# Minibinder design review: a STAS/SEC14 domain-containing protein

The target is a STAS/SEC14 domain-containing protein from Longimicrobium.

Target sequence: MDRARLMLVCAGLAGRTKVACLHQLADDGSAMGIRFLIDLPCRCVVTRMWGSVSGADIHEYLRAMRAHPDFNPDYPRIVDMRRITQMPTTSEMRMLAQTVSAMAGGTGRRALIADRDYPFGLLRMFEIIAGIHSTETDYRAFRDPASAAEWLELDASVVAPLEEPDEDDPPA

Starting binder, 73 residues: MSELTEEEKIDEVGDKIAYKLGKFDKLPSKKDPTLMNIKSIIANANLSKENAKFLIRLAELALDESDEEEEEE

The predicted pose of the binder on its target:
Amino acid sequence: MDRARLMLVCAGLAGRTKVACLHQLADDGSAMGIRFLIDLPCRCVVTRMWGSVSGADIHEYLRAMRAHPDFNPDYPRIVDMRRITQMPTTSEMRMLAQTVSAMAGGTGRRALIADRDYPFGLLRMFEIIAGIHSTETDYRAFRDPASAAEWLELDASVVAPLEEPDEDDPPA
Amino acid sequence: MSELTEEEKIDEVGDKIAYKLGKFDKLPSKKDPTLMNIKSIIANANLSKENAKFLIRLAELALDESDEEEEEE
């Protein structure tokens, strides 16, 4: 297999990593979306969220991720929430923290990214609440992908797609 | 009728806490008035005893991490 195939994988992620099932409620730059990718070479999960995301949307995402054939509960996870326009409520985050280990399980670090103050504060609240319920999983809030990748001890290439000022178009 | 449900009260208080915690890249120490301000917000929200304790514990844990021990030096 040739360098041209590798370029296509980097550009579209279609040949290098398994594309996870995406749960989307609407097309066309939809009101909300959650997309995750299980990056087998880097042994991590990269998730992007945008729009108005509820606790129920996150619950469905966790279910879809757990059901994925390449799911590994011990992979570090990076979740980019910078494009969310409306965060889950405090009540929803409390409920999620109580169930997140049971639904997706595993050990390891979970980096959550939000750059604006209010969403970042909500993520800090989530990391504390989740820490009460999890003995082996470590959640932490960051304002940027580079800091998250560093904390996860991942190659910077894992977050390069998150640094691009691209549209939220799904892969072809 | 304008009474907030218990859930709506938690969410409204949670928003205020998030705004306060989100302003700091490095959380202030417990000596900073932020913790007392959060406790006052919770006390004035007329929450159930259980939910008020939950939010107070959350704020205490968040700000407790900013009080790293000084090295004896």

Every structure and outcome described here is a computed prediction, not a measurement.

Candidate 1 changes glutamate 7 to valine and leucine 21 to phenylalanine, both in the binder's first helix. It is predicted to bind more strongly than the starting design. Glu7 packs against the target's Ser91, whereas Val7 only grazes it. Leu21 makes a backbone hydrogen bond to the target's Arg124, and Phe21 instead packs against the target's Met125. An aromatic ring is a good partner for methionine's flexible, sulfur-containing side chain, which may explain the gain, although neither substitution is tested alone. Both are carried forward in what is now the best design so far.

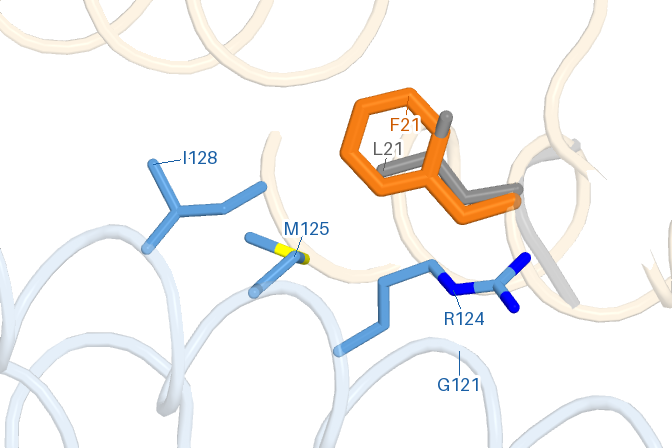
Leucine 21 to phenylalanine, with the old side chain in gray, the new one in orange, and target residues Gly121, Arg124, Met125 and Ile128 in blue. The close-ups each come from a single predicted structure, whose polar contacts are dashed; a bond that most other predictions lack is treated as absent in the text.

Candidate 2 changes glycine 14 to threonine in helix 1 and phenylalanine 54 to tyrosine in helix 3. The predicted effect is a large reduction in binding relative to the best design so far. Before the change, Gly14 lies just within reach of the target's Thr90 and Met125, and Phe54 packs against the target's Arg94 and Ile129. Afterward, the model cannot place the binder with confidence. Threonine adds a branched side chain where there may be little room, and tyrosine brings a polar hydroxyl to a partly hydrophobic site. Either could be responsible, and neither is kept.

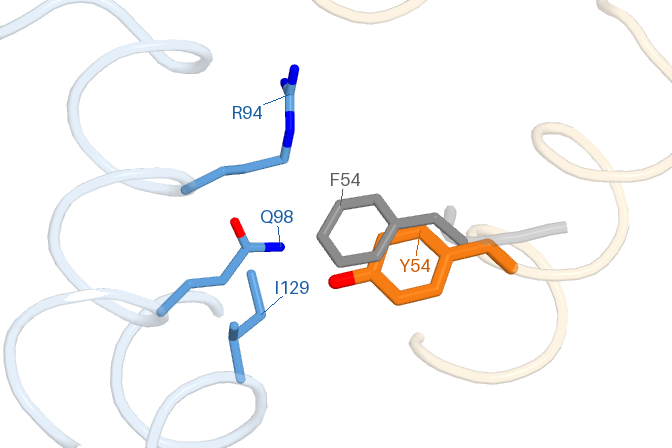
Phenylalanine 54 to tyrosine, shown with target residues Arg94, Gln98 and Ile129.

Candidate 3 changes leucine 27 to valine, in the loop after helix 1. Predicted affinity falls far below that of the best design so far. Leu27 packs against the target's Arg124, whose long side chain offers a nonpolar stretch beneath its charged tip. The shorter valine hardly reaches it, and the binder's Asp25 also loses its backbone hydrogen bond to Arg124. The substitution appears to loosen this end of the interface without supplying anything in return, so Leu27 stays.

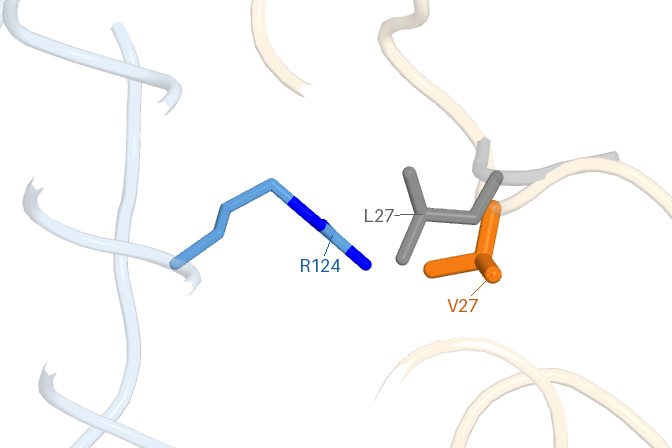
Leucine 27 to valine, shown with the target's Arg124.

Candidate 4 changes phenylalanine 24 to tyrosine at the end of helix 1 and leucine 27 to arginine in the loop. Modelled binding to the target gets worse. Tyr24 keeps the hydrogen bond that Phe24 makes to the target's Arg124, a backbone interaction that needs no particular side chain. Arg27 gives up leucine's packing on Arg124 and forms a salt bridge with the target's Glu127, while the binder's Ala62 loses contact with the target's Ile128. An exposed ion pair may be too little compensation for the lost packing, though the tyrosine could also contribute. Both substitutions are dropped.

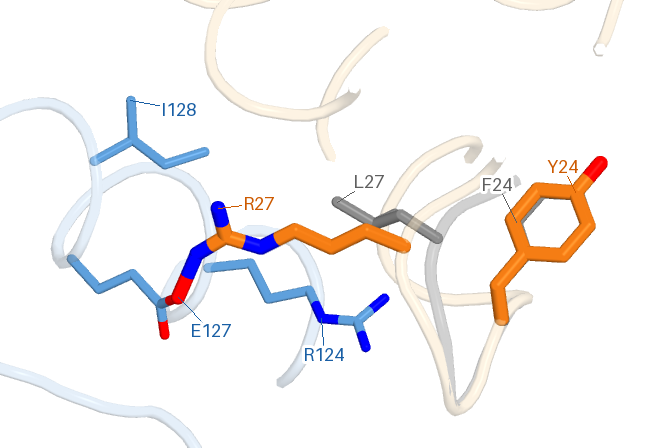
Phenylalanine 24 to tyrosine and leucine 27 to arginine, shown with target residues Arg124, Glu127 and Ile128.

Candidate 5 combines lysine 26 to glutamine, near the end of helix 1, with phenylalanine 54 to tyrosine. The computed verdict is that the pair is strongly destabilizing for binding. Lysine and glutamine at position 26 both merely brush the target's Arg124. The visible change is at position 54, where tyrosine still packs on the target's Arg94 but loses phenylalanine's contact with Ile129. Both candidates containing Tyr54 fare very poorly, which suggests that the hydroxyl is unwelcome here, but each includes a second substitution. The best design so far is unchanged.

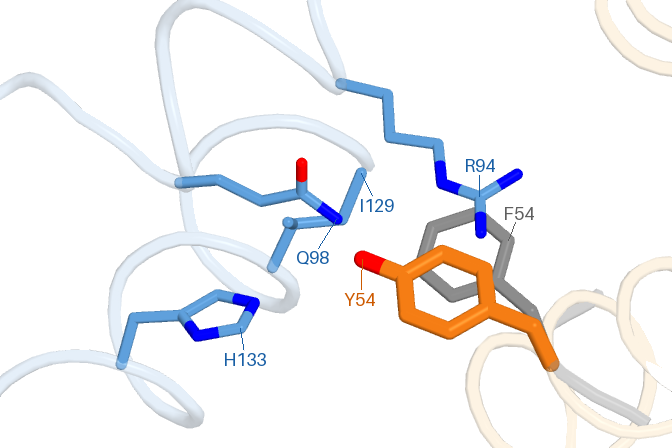
Phenylalanine 54 to tyrosine, shown with target residues Arg94, Gln98, Ile129 and His133.

Candidate 6 changes phenylalanine 54 to arginine on its own. Its affinity is estimated to be much lower than that of the best design so far. The phenylalanine ring packs against the target's Arg94 and Ile129, and with arginine in its place no reliable bound arrangement emerges. A positive charge would be a poor neighbor for both, repelling Arg94 and offering Ile129 less nonpolar surface. This single substitution shows that position 54 matters, and Phe54 is retained.

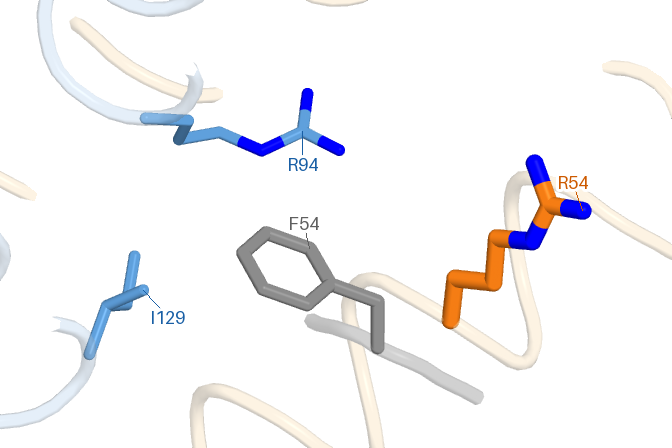
Phenylalanine 54 to arginine, shown with target residues Arg94 and Ile129.

Candidate 7 changes lysine 26 to serine and leucine 58 to alanine, the latter in helix 3. This binder is predicted to bind far more weakly than the best design so far. Lys26 has only a marginal contact with the target's Arg124, while Leu58 packs against the target's Met125 and Ile129. With both replaced, the binder's position on the target becomes uncertain. Removing most of a well-packed hydrophobic side chain is the likelier cause, but this pair cannot establish that. Neither substitution is carried forward.

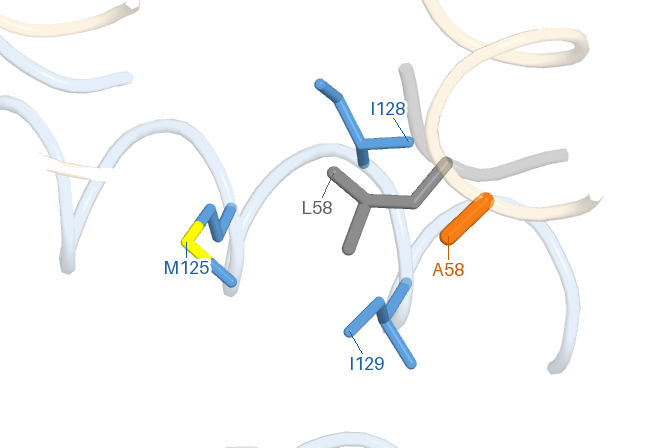
Leucine 58 to alanine, shown with target residues Met125, Ile128 and Ile129.

Candidate 8 changes phenylalanine 24 to isoleucine in helix 1 and leucine 61 to isoleucine in helix 3. Together they sharply reduce predicted binding. Phe24's backbone hydrogen bond to the target's Arg124 disappears, and Ile24 makes no lasting contact with the target. Ile61 packs on the target's Ile128 and Ile132 just as leucine does. Isoleucine branches close to the backbone and suits helices less well than leucine, so a local distortion is possible at either site. The contacts alone do not account for so large a loss, and both substitutions are discarded.

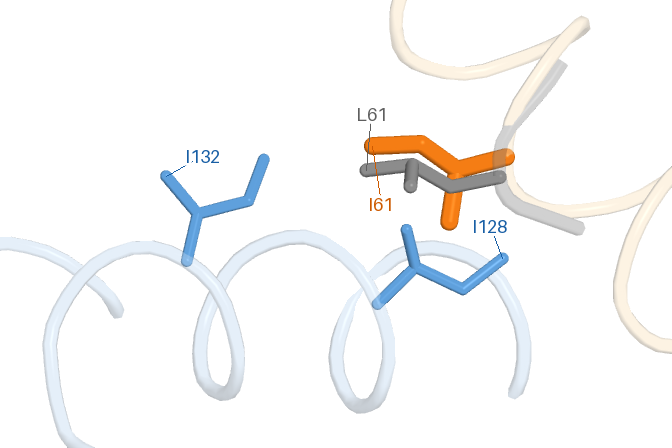
Leucine 61 to isoleucine, shown with target residues Ile128 and Ile132.

Candidate 9 changes alanine 62 to leucine in helix 3. Predicted affinity roughly matches that of the best design so far. Ala62 packs only against the target's Ile128, whereas leucine also reaches Arg124 and Met125. At the same time, the binder's Phe21 loses its packing on Met125. The two binder side chains seem to compete for the same surface, so the added bulk exchanges one contact for another. Ala62 stays.

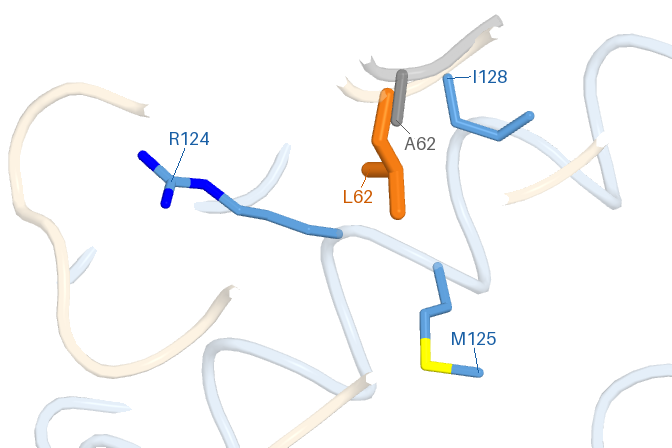
Alanine 62 to leucine, shown with target residues Arg124, Met125 and Ile128.

Candidate 10 changes leucine 58 to alanine alone. Binding to the target is expected to get much worse. Leucine's packing against the target's Met125 and Ile129 is gone, and the remaining methyl group only skims Ile128 and Ile132. Alanine favors helices, so the loss more plausibly reflects an unfilled hydrophobic space than a weakened helix. This substitution is sufficient to explain the result of candidate 7, without any contribution from Ser26. Leu58 is kept.

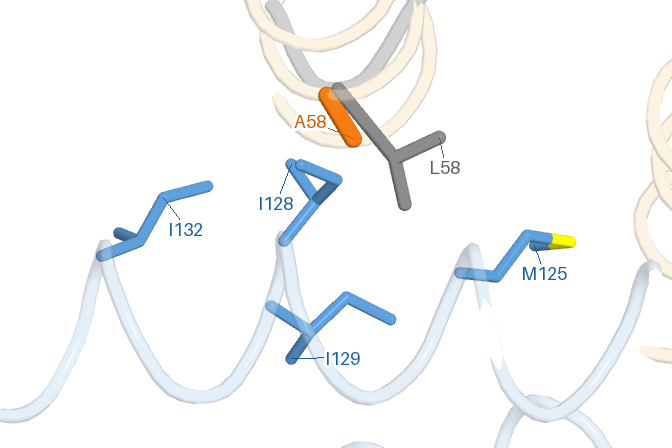
Leucine 58 to alanine, shown with target residues Met125, Ile128, Ile129 and Ile132.

Candidate 11 changes aspartate 11 to asparagine in helix 1. The substitution is computed to be about neutral for binding. Like aspartate, asparagine packs against the target's Thr89 and hydrogen bonds to both the backbone and side chain of Ser91. The two residues are similar in size and both can accept hydrogen bonds, so this site appears to depend on polar geometry more than on negative charge. With no clear gain, Asp11 remains.

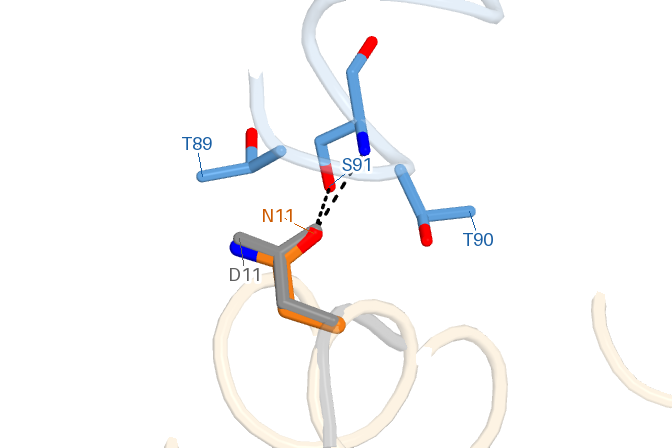
Aspartate 11 to asparagine, shown with target residues Thr89, Thr90 and Ser91.

Candidate 12 changes tyrosine 19 to leucine in helix 1 and leucine 27 to alanine in the loop. Its estimated affinity is lower than that of the best design so far. Leu19 preserves tyrosine's packing against the target's Tyr118, but Ala27 loses leucine's contact with Arg124. The binder also loses Asp25's backbone hydrogen bond to Arg124 and Ala62's packing on Ile128. The resemblance to candidate 3 points toward the shortened loop residue, although a cost from removing the aromatic ring cannot be excluded. Neither substitution is adopted.

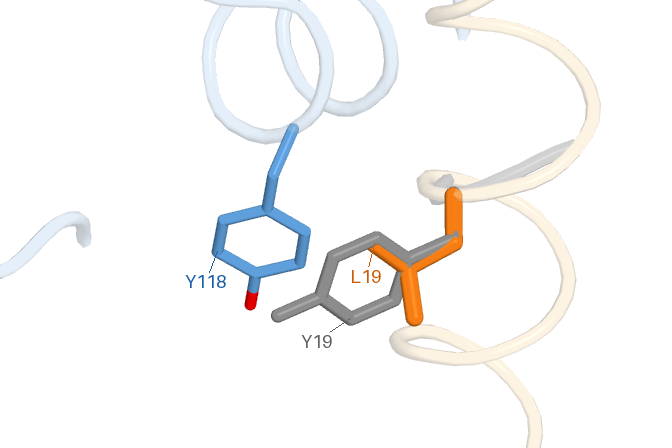
Tyrosine 19 to leucine, shown with the target's Tyr118.

Candidate 13 changes leucine 27 to aspartate. This binder is predicted to bind more strongly than the best design so far. Asp27 gives up the packing on the target's Arg124 and has no stable target contact of its own. The binder's Phe24 and Asp25 also lose their backbone hydrogen bonds to Arg124, and Ala62 loses its packing on Ile128. In exchange, the binder's Lys23 forms a salt bridge with the target's Asp117, Lys26 packs on that same aspartate, and Asp25 packs on the target's Phe120. The benefit therefore seems indirect, coming from a repositioning of the end of helix 1. Valine, arginine and alanine also give up the leucine packing, but none of those candidates gains these contacts. Why aspartate promotes the shift is not evident from the contacts. Asp27 is carried forward with Val7 and Phe21.

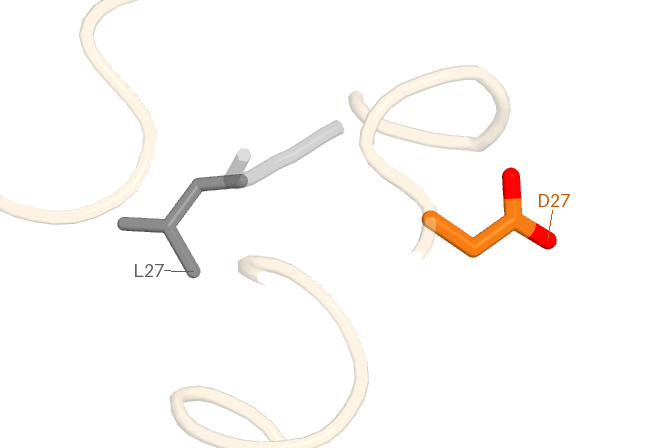
Leucine 27 to aspartate, with the old binder laid onto the new pose and no target residue near enough to be drawn.

Candidate 14 changes aspartate 15 to glutamate in helix 1 and glutamate 65 to arginine in helix 4. The pair does essentially nothing to predicted binding relative to the best design so far. Glu15 still packs on the target's Tyr118 but lacks aspartate's hydrogen bond to it. Glu65 has no persistent target contact, whereas Arg65 brings a like charge close to the target's Arg124. The binder's Leu61 also loses its packing on Ile132. These changes look unfavorable, and the contacts do not explain why they cost so little. Neither substitution is kept.

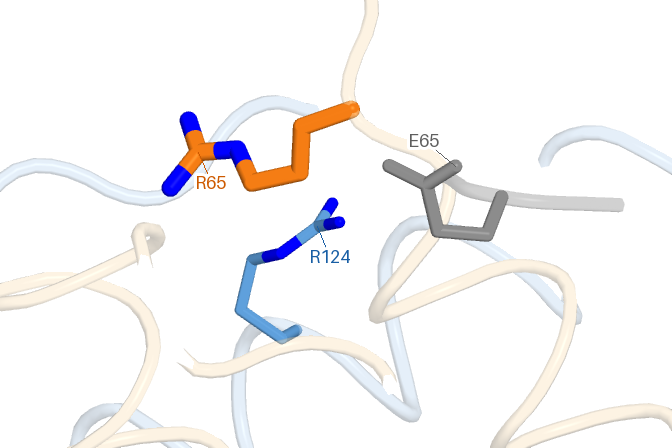
Glutamate 65 to arginine, shown with the target's Arg124 and with the old binder laid onto the new pose.

Candidate 15 changes isoleucine 17 to valine in helix 1. Predicted affinity drops steeply relative to the best design so far. Valine is just one carbon smaller and still packs against the target's Met125, but the binder's Asp11 loses its packing on Thr89. The smaller side chain may alter how the helix sits against the target or the rest of the binder, though such modest contact changes do not fully explain the drop. Ile17 is retained.

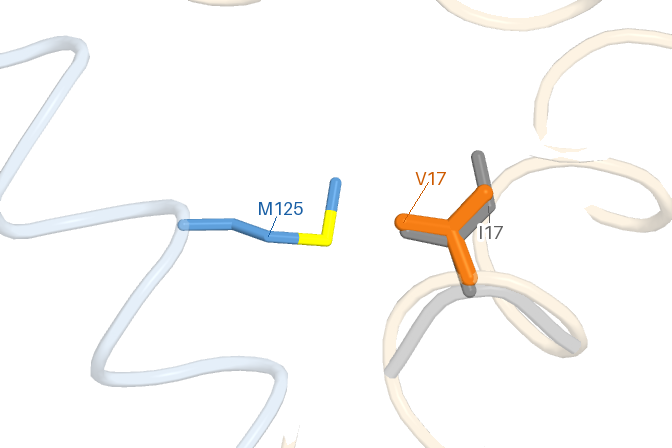
Isoleucine 17 to valine, shown with the target's Met125.

The best design overall is candidate 13, which carries glutamate 7 to valine, leucine 21 to phenylalanine and leucine 27 to aspartate. It is predicted to bind far better than the starting design, and its interface is modelled with confidence.

Final sequence: MSELTEVEKIDEVGDKIAYKFGKFDKDPSKKDPTLMNIKSIIANANLSKENAKFLIRLAELALDESDEEEEEE

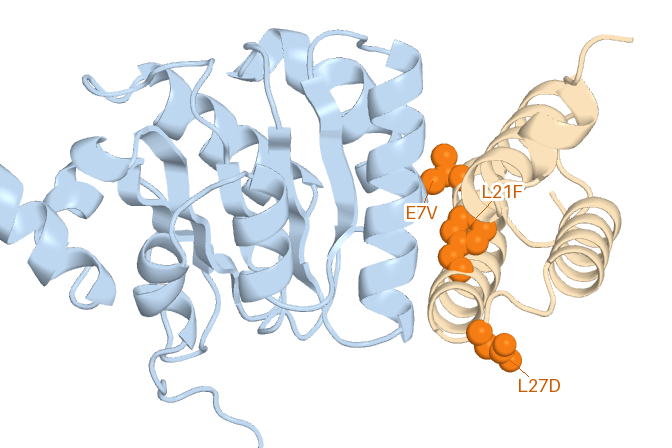
The whole final complex, with the target in pale blue, the binder in pale orange and the side chains that differ from the start as orange spheres.

The predictions favor a binder that closely covers the target's hydrophobic helical face at Met125, Ile128, Ile129 and Ile132. The binder's Ile17, Phe21, Phe54, Leu58 and Leu61 supply this packing. Single substitutions make the clearest case for a full-sized aliphatic side chain at positions 17 and 58, and for an uncharged ring at position 54, against the target's Arg94 and Ile129. Phenylalanine is the supported choice at position 21, although it enters together with Val7. Alanine is enough at position 62, where leucine appears only to displace Phe21 from Met125.

Around that core, the predictions favor polar partners matched to the target's edges. Binder position 11 can be aspartate or asparagine, hydrogen bonding to the target's Ser91. The final design also pairs the binder's Asn51 with the target's Arg94 and sets its Asp15, Ala18 and Tyr19 against the target's Tyr118. Aspartate is preferred at position 27, apparently because of the arrangement it allows: the binder's Lys23 and Lys26 form salt bridges with the target's Asp117, while its Asp25 packs on Phe120 and keeps a salt bridge with Arg143.

The predictions argue against shrinking the binder's Ile17 or Leu58, placing arginine at position 54, or using valine at position 27. Tyrosine at 54, threonine at 14, isoleucine at 24 or 61, and alanine or arginine at 27 also call for caution, though they appear only in paired substitutions.